Mutating a minibinder against D-glycero-beta-D-manno-heptose 1-phosphate adenylyltransferase

The target was bacterial D-glycero-beta-D-manno-heptose 1-phosphate adenylyltransferase: MINTQSKIFENLPPALEVIHQWQAAGDKIVFTNGCFDILHLGHVDHLEKARHLGNKLVLGLNTDSSICRLKGPERPLQDEMSRARVMASLLFVDMVILFSEDTPYELIAAIKPDILVKGDDYAIENIVGHDIVQKNGGIVKTITLVQGYSTTRIIEKIKKQIKS

The starting minibinder was: GGSPMDEAEIAALEAEKAELKAKMQTTVDELEKYIDSDDEDYKEFLKMLLFGFLSRLQAVRAEIAALQ

The two are predicted to dock like this:
């Protein structure tokens, strides 16, 4: 039976036991991270593409406290266990690990993923953990985000539509 | 075009069009507050709402045009 709860880890040691079993079996571990407070198609497309780069996708998910520090007291809109359960329900997400640090650096250092992924709006040298992954023989990769209009362009387009 | 049934149908579609434009205005106003924000997830969410409203608006316009 499918059990999405079993994909969710609040503590690193039990998550690492599973990851190490995967690595011992020869699975390539893909890692990415984010808040995922407001899930949309761009996230889904990005994560599916990330999963295709390897055999298991591990998602580092910010805790509520870390999001509050990063984005302010009105965020997150959804609590961490709700966000974790939603993300664990995606077919192409094999593990969700909560982390409270301001960056995923320590998590990446512990996991040592084969592939570290972010969106293509990041320069490689600005991706947290790029140094660790490359030093350990892994790959840092960006994935093209689902393209939409720039924020300014969509605002102009919509205003024109409202007036007509 | 111009039967009482068509006119009532057009009136309902015009009301929906006005409602969509109001939602689009509210959403655009919110997006403008965040134009310089680094909260990309929230901005993308608002843009996706706008695309949904726009898609429905175009469909409503086509239905009105077909009845006229």
């Amino acid at each position: 039976m499918i059990n999405t709860q079993s994909k969710i880890f609040e503590n690193l040691p039990p998550a690492l036991e599973v990851i190490h079993q995967w690595q011992a079996a020869g699975d390539k571990i893909v890692f990415t991270n984010g808040c995922f407070d407001i899930l949309h198609l761009g996230h889904v497309d990005h994560l599916e593409k990330a999963r295709h780069l390897g055999n298991k996708l591990v998602l580092g998910l910010n805790t509520d406290s870390s999001i509050c520090r990063l984005k302010g007291p009105e965020r997150p809109l959804q609590d961490e266990m709700s966000r974790a359960r939603v993300m664990a329900s995606l077919l192409f997400v094999d593990m969700v690990i909560l982390f409270s640090e301001d960056t995923p650096y320590e998590l990446i250092a512990a996991i040592k993923p084969d592939i570290l992924v972010k969106g293509d709006d990041y320069a490689i040298e600005n991706i947290v953990g790029h140094d660790i992954v490359q030093k350990n023989g892994g790959i840092v990769k960006t994935i093209t985000l689902v393209q939409g209009y720039s924020t300014t362009r969509i605002i102009e387009k919509i205003k024109k539509q409202i007036k007509s | 075009g111009g039967s009482p049934m068509d006119e009532a149908e057009i009136a309902a579609l015009e009301a929906e069009k006005a409602e969509l434009k109001a939602k689009m205005q509210t959403t655009v106003d919110e997006l403008e507050k965040y134009i310089d924000s680094d909260d990309e997830d929230y901005k993308e969410f608002l843009k996706m709402l706008l695309f949904g409203f726009l898609s429905r608006l175009q469909a409503v316009r086509a239905e009105i045009a077909a009845l006229q």

All structures and outcomes described here came from computed predictions, and none from measurement.

In round 1, the binder mutations Asp41→Thr/Lys47→Ser/Met48→Gln were predicted to be deleterious. On the binder's second helix, Asp41 had hydrogen-bonded to target His43, Lys47 had bonded to the backbone of target Tyr149, and Met48 had rested against target His40. The mutant could not be placed reliably, though serine was plausibly too short to replace lysine. The starting sequence remained the working design.

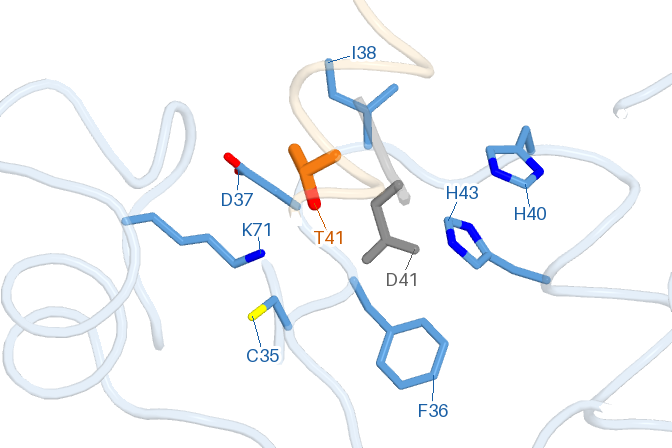
Asp41→Thr near target His40 and His43, with the old side chain gray, the new one orange and target residues blue. Only one of the repeated predictions is pictured each time, with dashes for its possible hydrogen bonds; only those that persist from model to model count as bonds in the text.

Round 2, Leu50→Gly/Leu54→Ile, was predicted to be neutral and was not kept. Glycine gave up most of the contact with target Ile158, while isoleucine preserved the packing against target Lys157, Ile158 and Gln161. New contacts from binder Ile35 to target Thr151 and binder Leu57 to target Gln161 may have offset the loss.

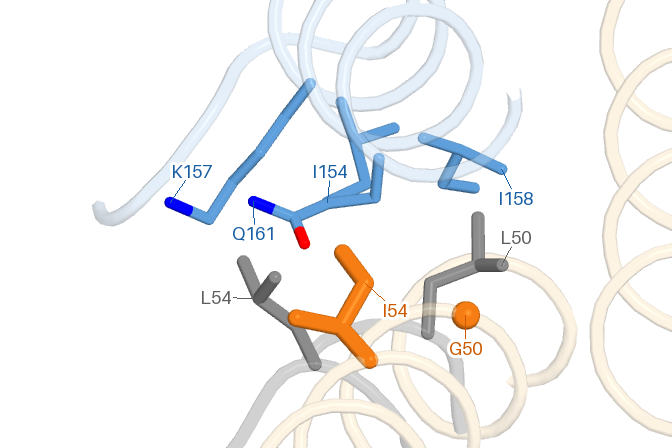
Leu50→Gly/Leu54→Ile beside target Lys157, Ile158 and Gln161.

With Lys21→Ser/Asp39→Glu/Phe45→Trp/Leu50→Glu in round 3, computed binding went down. On the binder's first helix, Lys21 had hydrogen-bonded to the target backbone at Ile162 and Ser164, and in the binder's loop, Asp39 had formed salt bridges with target Lys71 and Arg75. The new arrangement was uncertain. Shortening the lysine, adding bulk near target Ile38 or placing a charge beside target Ile158 could each have hurt.

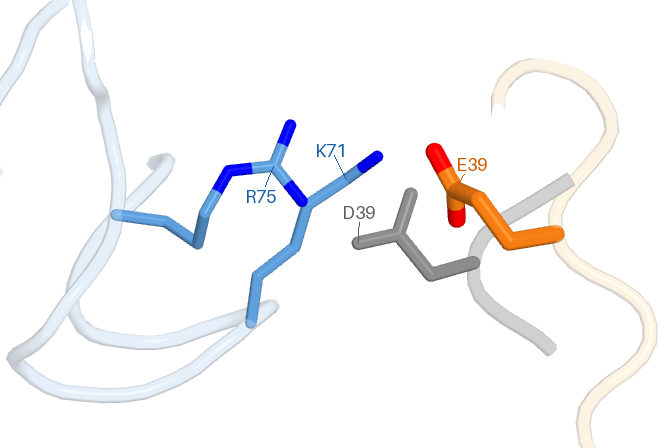
Asp39→Glu, overlaid on the earlier pose, with target Lys71 and Arg75.

Round 4 tried Glu44→Asp/Phe51→Glu/Arg61→Asn, which scored below the working design. Binder Phe51 had lain against target Tyr149 and Ile154, and binder Arg61 had hydrogen-bonded to target Gln161 and Ser164. No dependable model emerged, but a carboxylate seems ill suited to that largely nonpolar patch, and asparagine lacks arginine's reach.

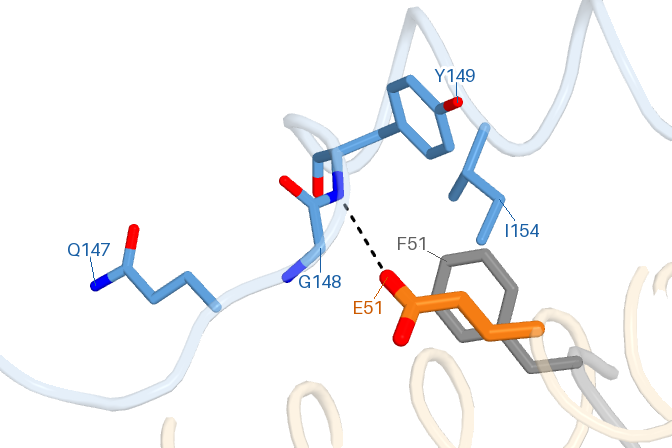
Phe51→Glu near target Tyr149 and Ile154.

The round 5 mutant, Phe51→Tyr/Arg61→Met, was predicted to bind worse. Its contacts could not be assigned. Tyrosine retained the ring that had met target Tyr149 but added a hydroxyl, while methionine lacked the polar group that had bonded to target Gln161 and Ser164. Either might have been responsible.

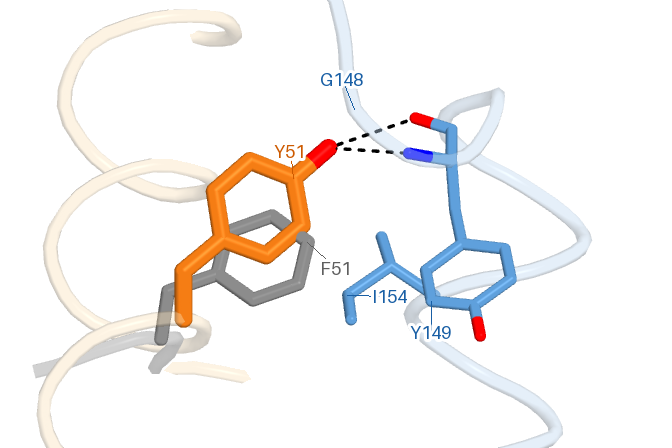
Phe51→Tyr with target Gly148, Tyr149 and Ile154.

In round 6, Glu40→Tyr/Asp41→Met was predicted to stabilize the complex and became the working design. At the start of the binder's second helix, Glu40 had made no lasting contact. Its replacement hydrogen-bonded to target Thr32 and His46 and lay against target His46, Lys118, Gly119 and Tyr122. Binder Met41 reached target Phe36, His43 and His46, bonding to that His43 through its own backbone.

The binder also shifted, and its Glu30 replaced its Asp39 as the partner of target Arg75. Exchanging two acids for larger, less polar side chains probably suited this ring-rich surface, although neither mutation was tested alone.

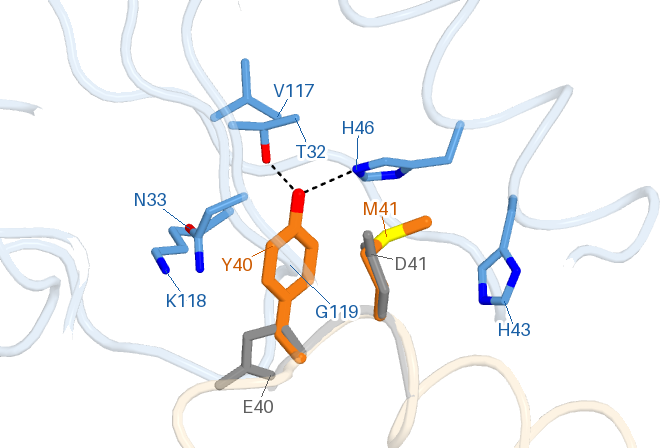
Glu40→Tyr/Asp41→Met near target Thr32, His43 and His46, with the old binder overlaid on the new pose.

Computed binding fell in round 7 with Tyr40→Glu/Glu44→Asp/Phe45→Tyr. Binder position 40 lost its ring contacts and brought a negative charge close to target Asp121, a likely source of repulsion. Binder Asp44 still touched target Leu145, while the ring at binder position 45 moved from target His40 and His43 to target Leu41 and Gly42. The round 6 design stayed.

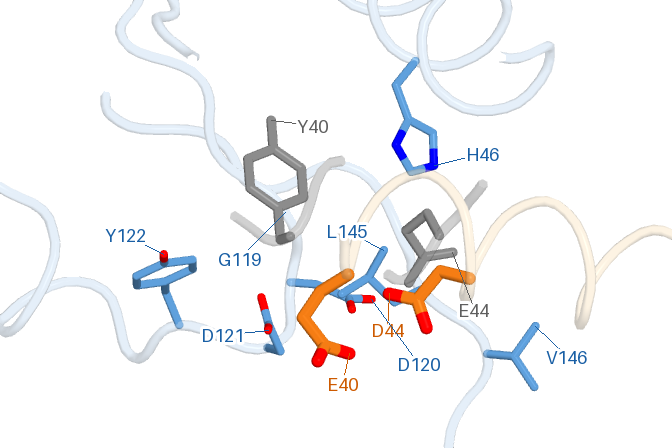
Tyr40→Glu/Glu44→Asp among target His46, Asp121 and Leu145.

Lys47→Arg/Met48→Leu, in round 8, was predicted to destabilize the complex. Binder Lys47 had formed a salt bridge with target Asp121 and a hydrogen bond to the backbone of target Tyr149. Binder Met48 had touched target His40, Gly42 and Val146. The mutations preserved charge and hydrophobicity, so shape may have mattered, but the model was too uncertain to show how.

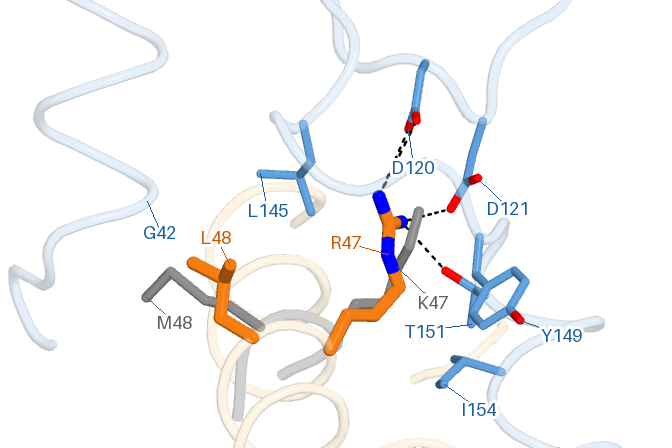
Lys47→Arg/Met48→Leu near target Gly42, Asp121 and Tyr149.

Round 9 introduced Lys21→Tyr/Glu32→Lys/Phe45→Thr and scored far below the working design. Binder Glu32 had paired with target Lys159, so reversing its charge probably turned attraction into repulsion. The mutant also lacked the lysine that had bonded to the backbone of target Ile162 and Ser164, and the ring that had covered target His40 and His43. Its own placement was unresolved.

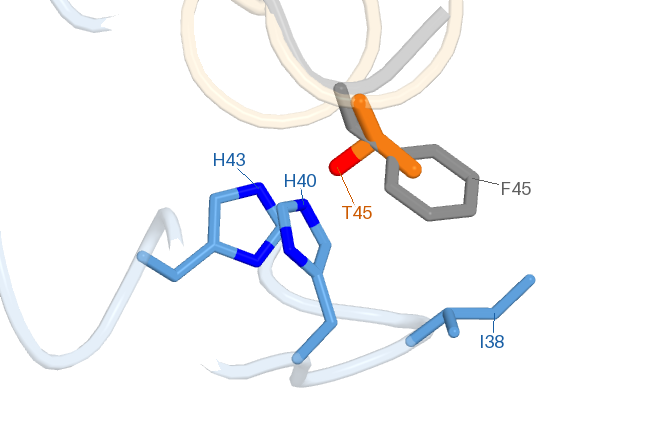
Phe45→Thr, overlaid on the earlier pose, with target Ile38, His40 and His43.

In round 10, Met41→Asp/Phe45→Tyr/Arg61→Asn was predicted to be deleterious. Binder Asp41 hydrogen-bonded to target His43 and the backbone of target Cys35, but lost methionine's packing against target Phe36 and His46. Binder Tyr45 settled on target Ile38, and binder Asn61 held no consistent contact. The new polar bonds apparently did not repay the lost packing and arginine bonds.

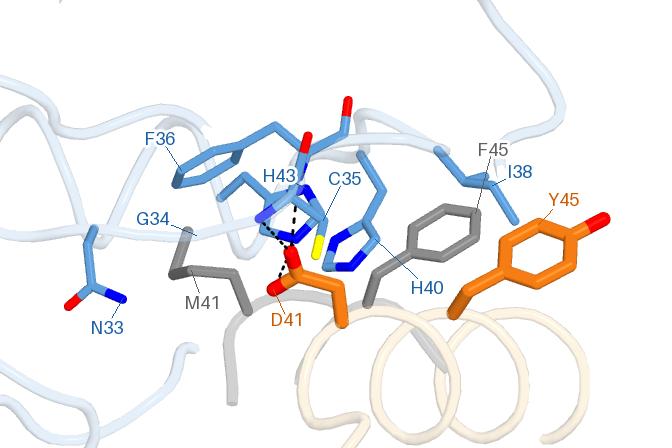
Met41→Asp/Phe45→Tyr beside target Cys35, Phe36, Ile38 and His43.

Round 11's mutant, Lys33→Thr/Asp38→Ile/Lys43→Arg/Glu44→Leu, was predicted to bind worse. In the binder's loop, Asp38 had hydrogen-bonded to target Asn33 and paired with target Lys118, neither of which an isoleucine side chain can do. Binder Lys43 had bonded to target Tyr122. Without a trustworthy structure, the cause remained open.

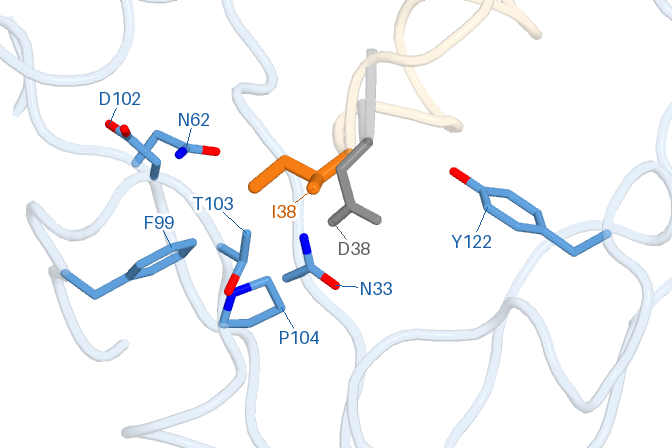
Asp38→Ile near target Asn33, Asn62 and Tyr122.

With Glu44→Asp/Phe45→Tyr/Leu50→Gly in round 12, computed binding went up sharply, giving a new working design. Binder Glu44 had sat near the like charges of target Asp120 and Asp121. The shorter aspartate instead hydrogen-bonded to target His46 and the backbone of target Leu145. Binder Tyr45 lay across target His40, Leu41 and Gly42, while binder Gly50 only grazed target Ile158.

Round 7 had included the same aspartate and tyrosine, but had removed binder Tyr40 and kept binder Leu50. Their value therefore seemed to depend on the surrounding sequence.

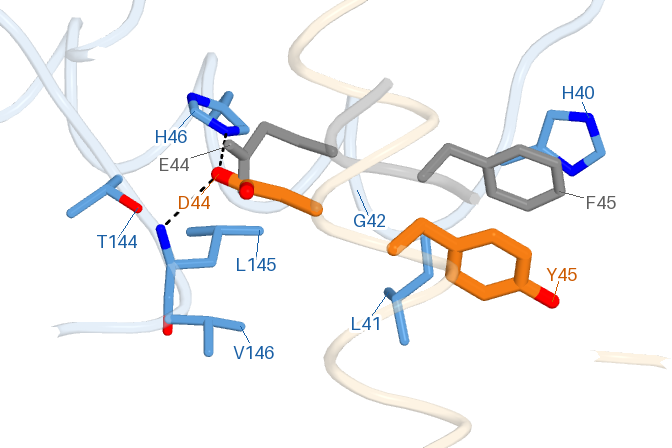
Glu44→Asp/Phe45→Tyr with target His40, Leu41, His46 and Leu145.

Round 13, Thr27→Ile/Met48→Leu, was predicted to be strongly deleterious. Binder Thr27 had had no stable partner on the target, and binder Met48 had rested on target Leu145. The mutant gave no reliable complex, and those earlier contacts did not explain so large a drop.

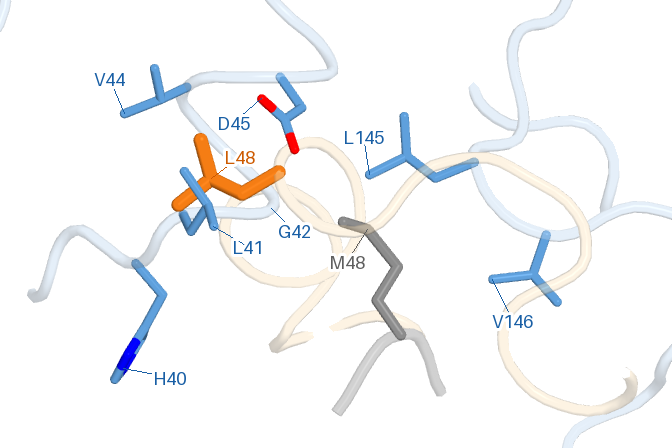
Met48→Leu, overlaid on the earlier pose, near target Leu145 and Val146.

Lys21→Leu/Asp39→Glu/Met41→Ala/Lys43→His scored far below the working design in round 14. Alanine was probably too small to replace methionine against target Phe36, His43 and His46, and leucine could not supply lysine's bonds to the target backbone. The bond from binder Asp39 to target His43 may also have suffered, though the new geometry was unclear.

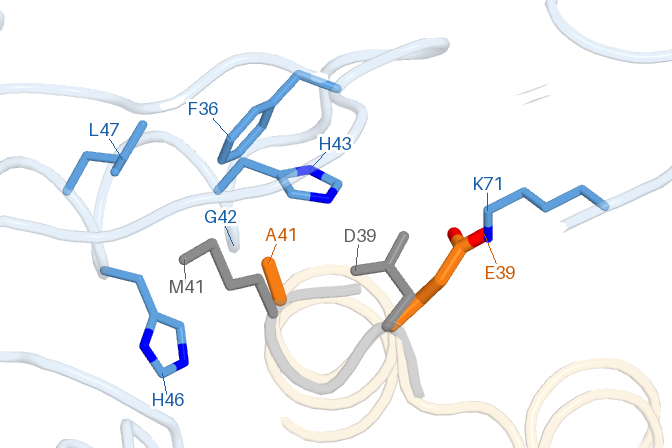
Asp39→Glu/Met41→Ala, overlaid on the earlier pose, with target Phe36, His43 and His46.

In round 15, Asp39→Glu/Tyr45→Thr/Phe51→Ile/Leu57→Gln sent computed binding steeply down. Binder Phe51 had spanned target Val146, Tyr149, Ile154 and Lys157, and binder Tyr45 had covered target His40, Leu41 and Gly42. Replacing both rings with smaller, beta-branched side chains may have loosened the packing, but the mutant could not be positioned with confidence. The round 12 design stayed.

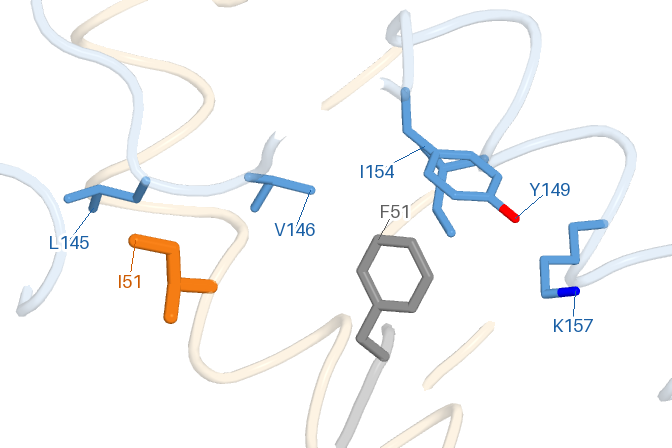
Phe51→Ile, overlaid on the earlier pose, near target Val146, Tyr149 and Ile154.

Round 16 tested Met48→Leu/Phe51→Leu/Leu54→Ile/Ala59→Val, which was predicted to be beneficial and was kept. Binder Leu48 added target Val146 to its contact with target Leu145. Binder Leu51 released that valine but retained target Tyr149, Ile154 and Lys157. Binder Ile54 kept its predecessor's partners, and binder Val59 had none that persisted. Because Met48→Leu had appeared in two lower-scoring mutants that retained binder Phe51, it may fit better beside a smaller neighbor, although no variant isolated this.

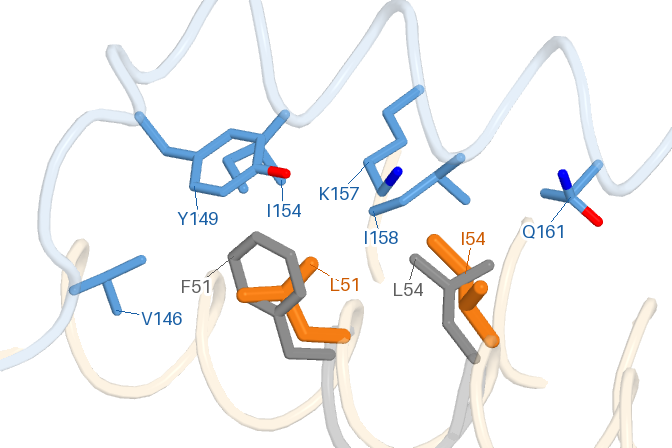
Phe51→Leu/Leu54→Ile beside target Tyr149, Ile154, Lys157 and Ile158.

The best design overall combined rounds 6, 12 and 16 and was predicted to bind far better than the start: GGSPMDEAEIAALEAEKAELKAKMQTTVDELEKYIDSDDYMYKDYLKLLGLGFISRLQVVRAEIAALQ

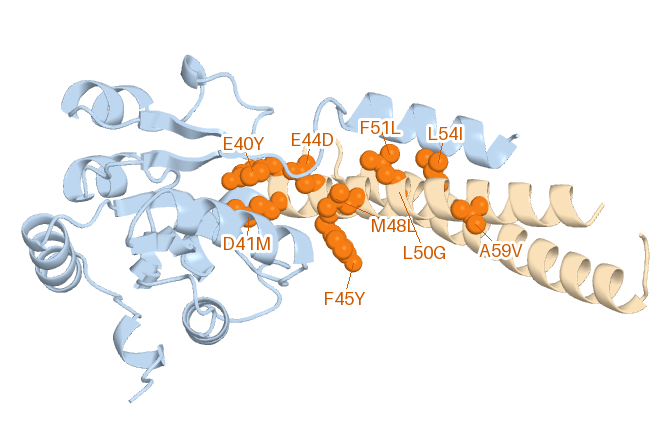
The final complex, with the target pale blue, the binder pale orange and side chains that differ from the start as orange spheres.

For this target, the predictions favored large, mostly nonpolar side chains at the start of the binder's second helix: Tyr40 against target His46, Lys118 and Tyr122, and Met41 against target Phe36 and His43. Alongside these, they favored a short acid at binder position 44 to bond with target His46, and a ring at binder position 45 over target His40. Aliphatic side chains at binder positions 48, 51 and 54 together suited the target surface from Leu145 to Gln161, while binder position 50 needed no side chain.

The best design also retained binder Met24, Val28 and Leu31 against the target's last helix. Its polar anchors included binder Lys21, Lys47 and Arg61, all reaching the target backbone, and binder Glu32, paired with target Lys159. The predictions disfavored combinations that replaced these anchors, put acids at binder positions 40, 41 or 51, or shrank binder positions 41 or 45. Since every round changed several residues, these preferences are inferences from combinations.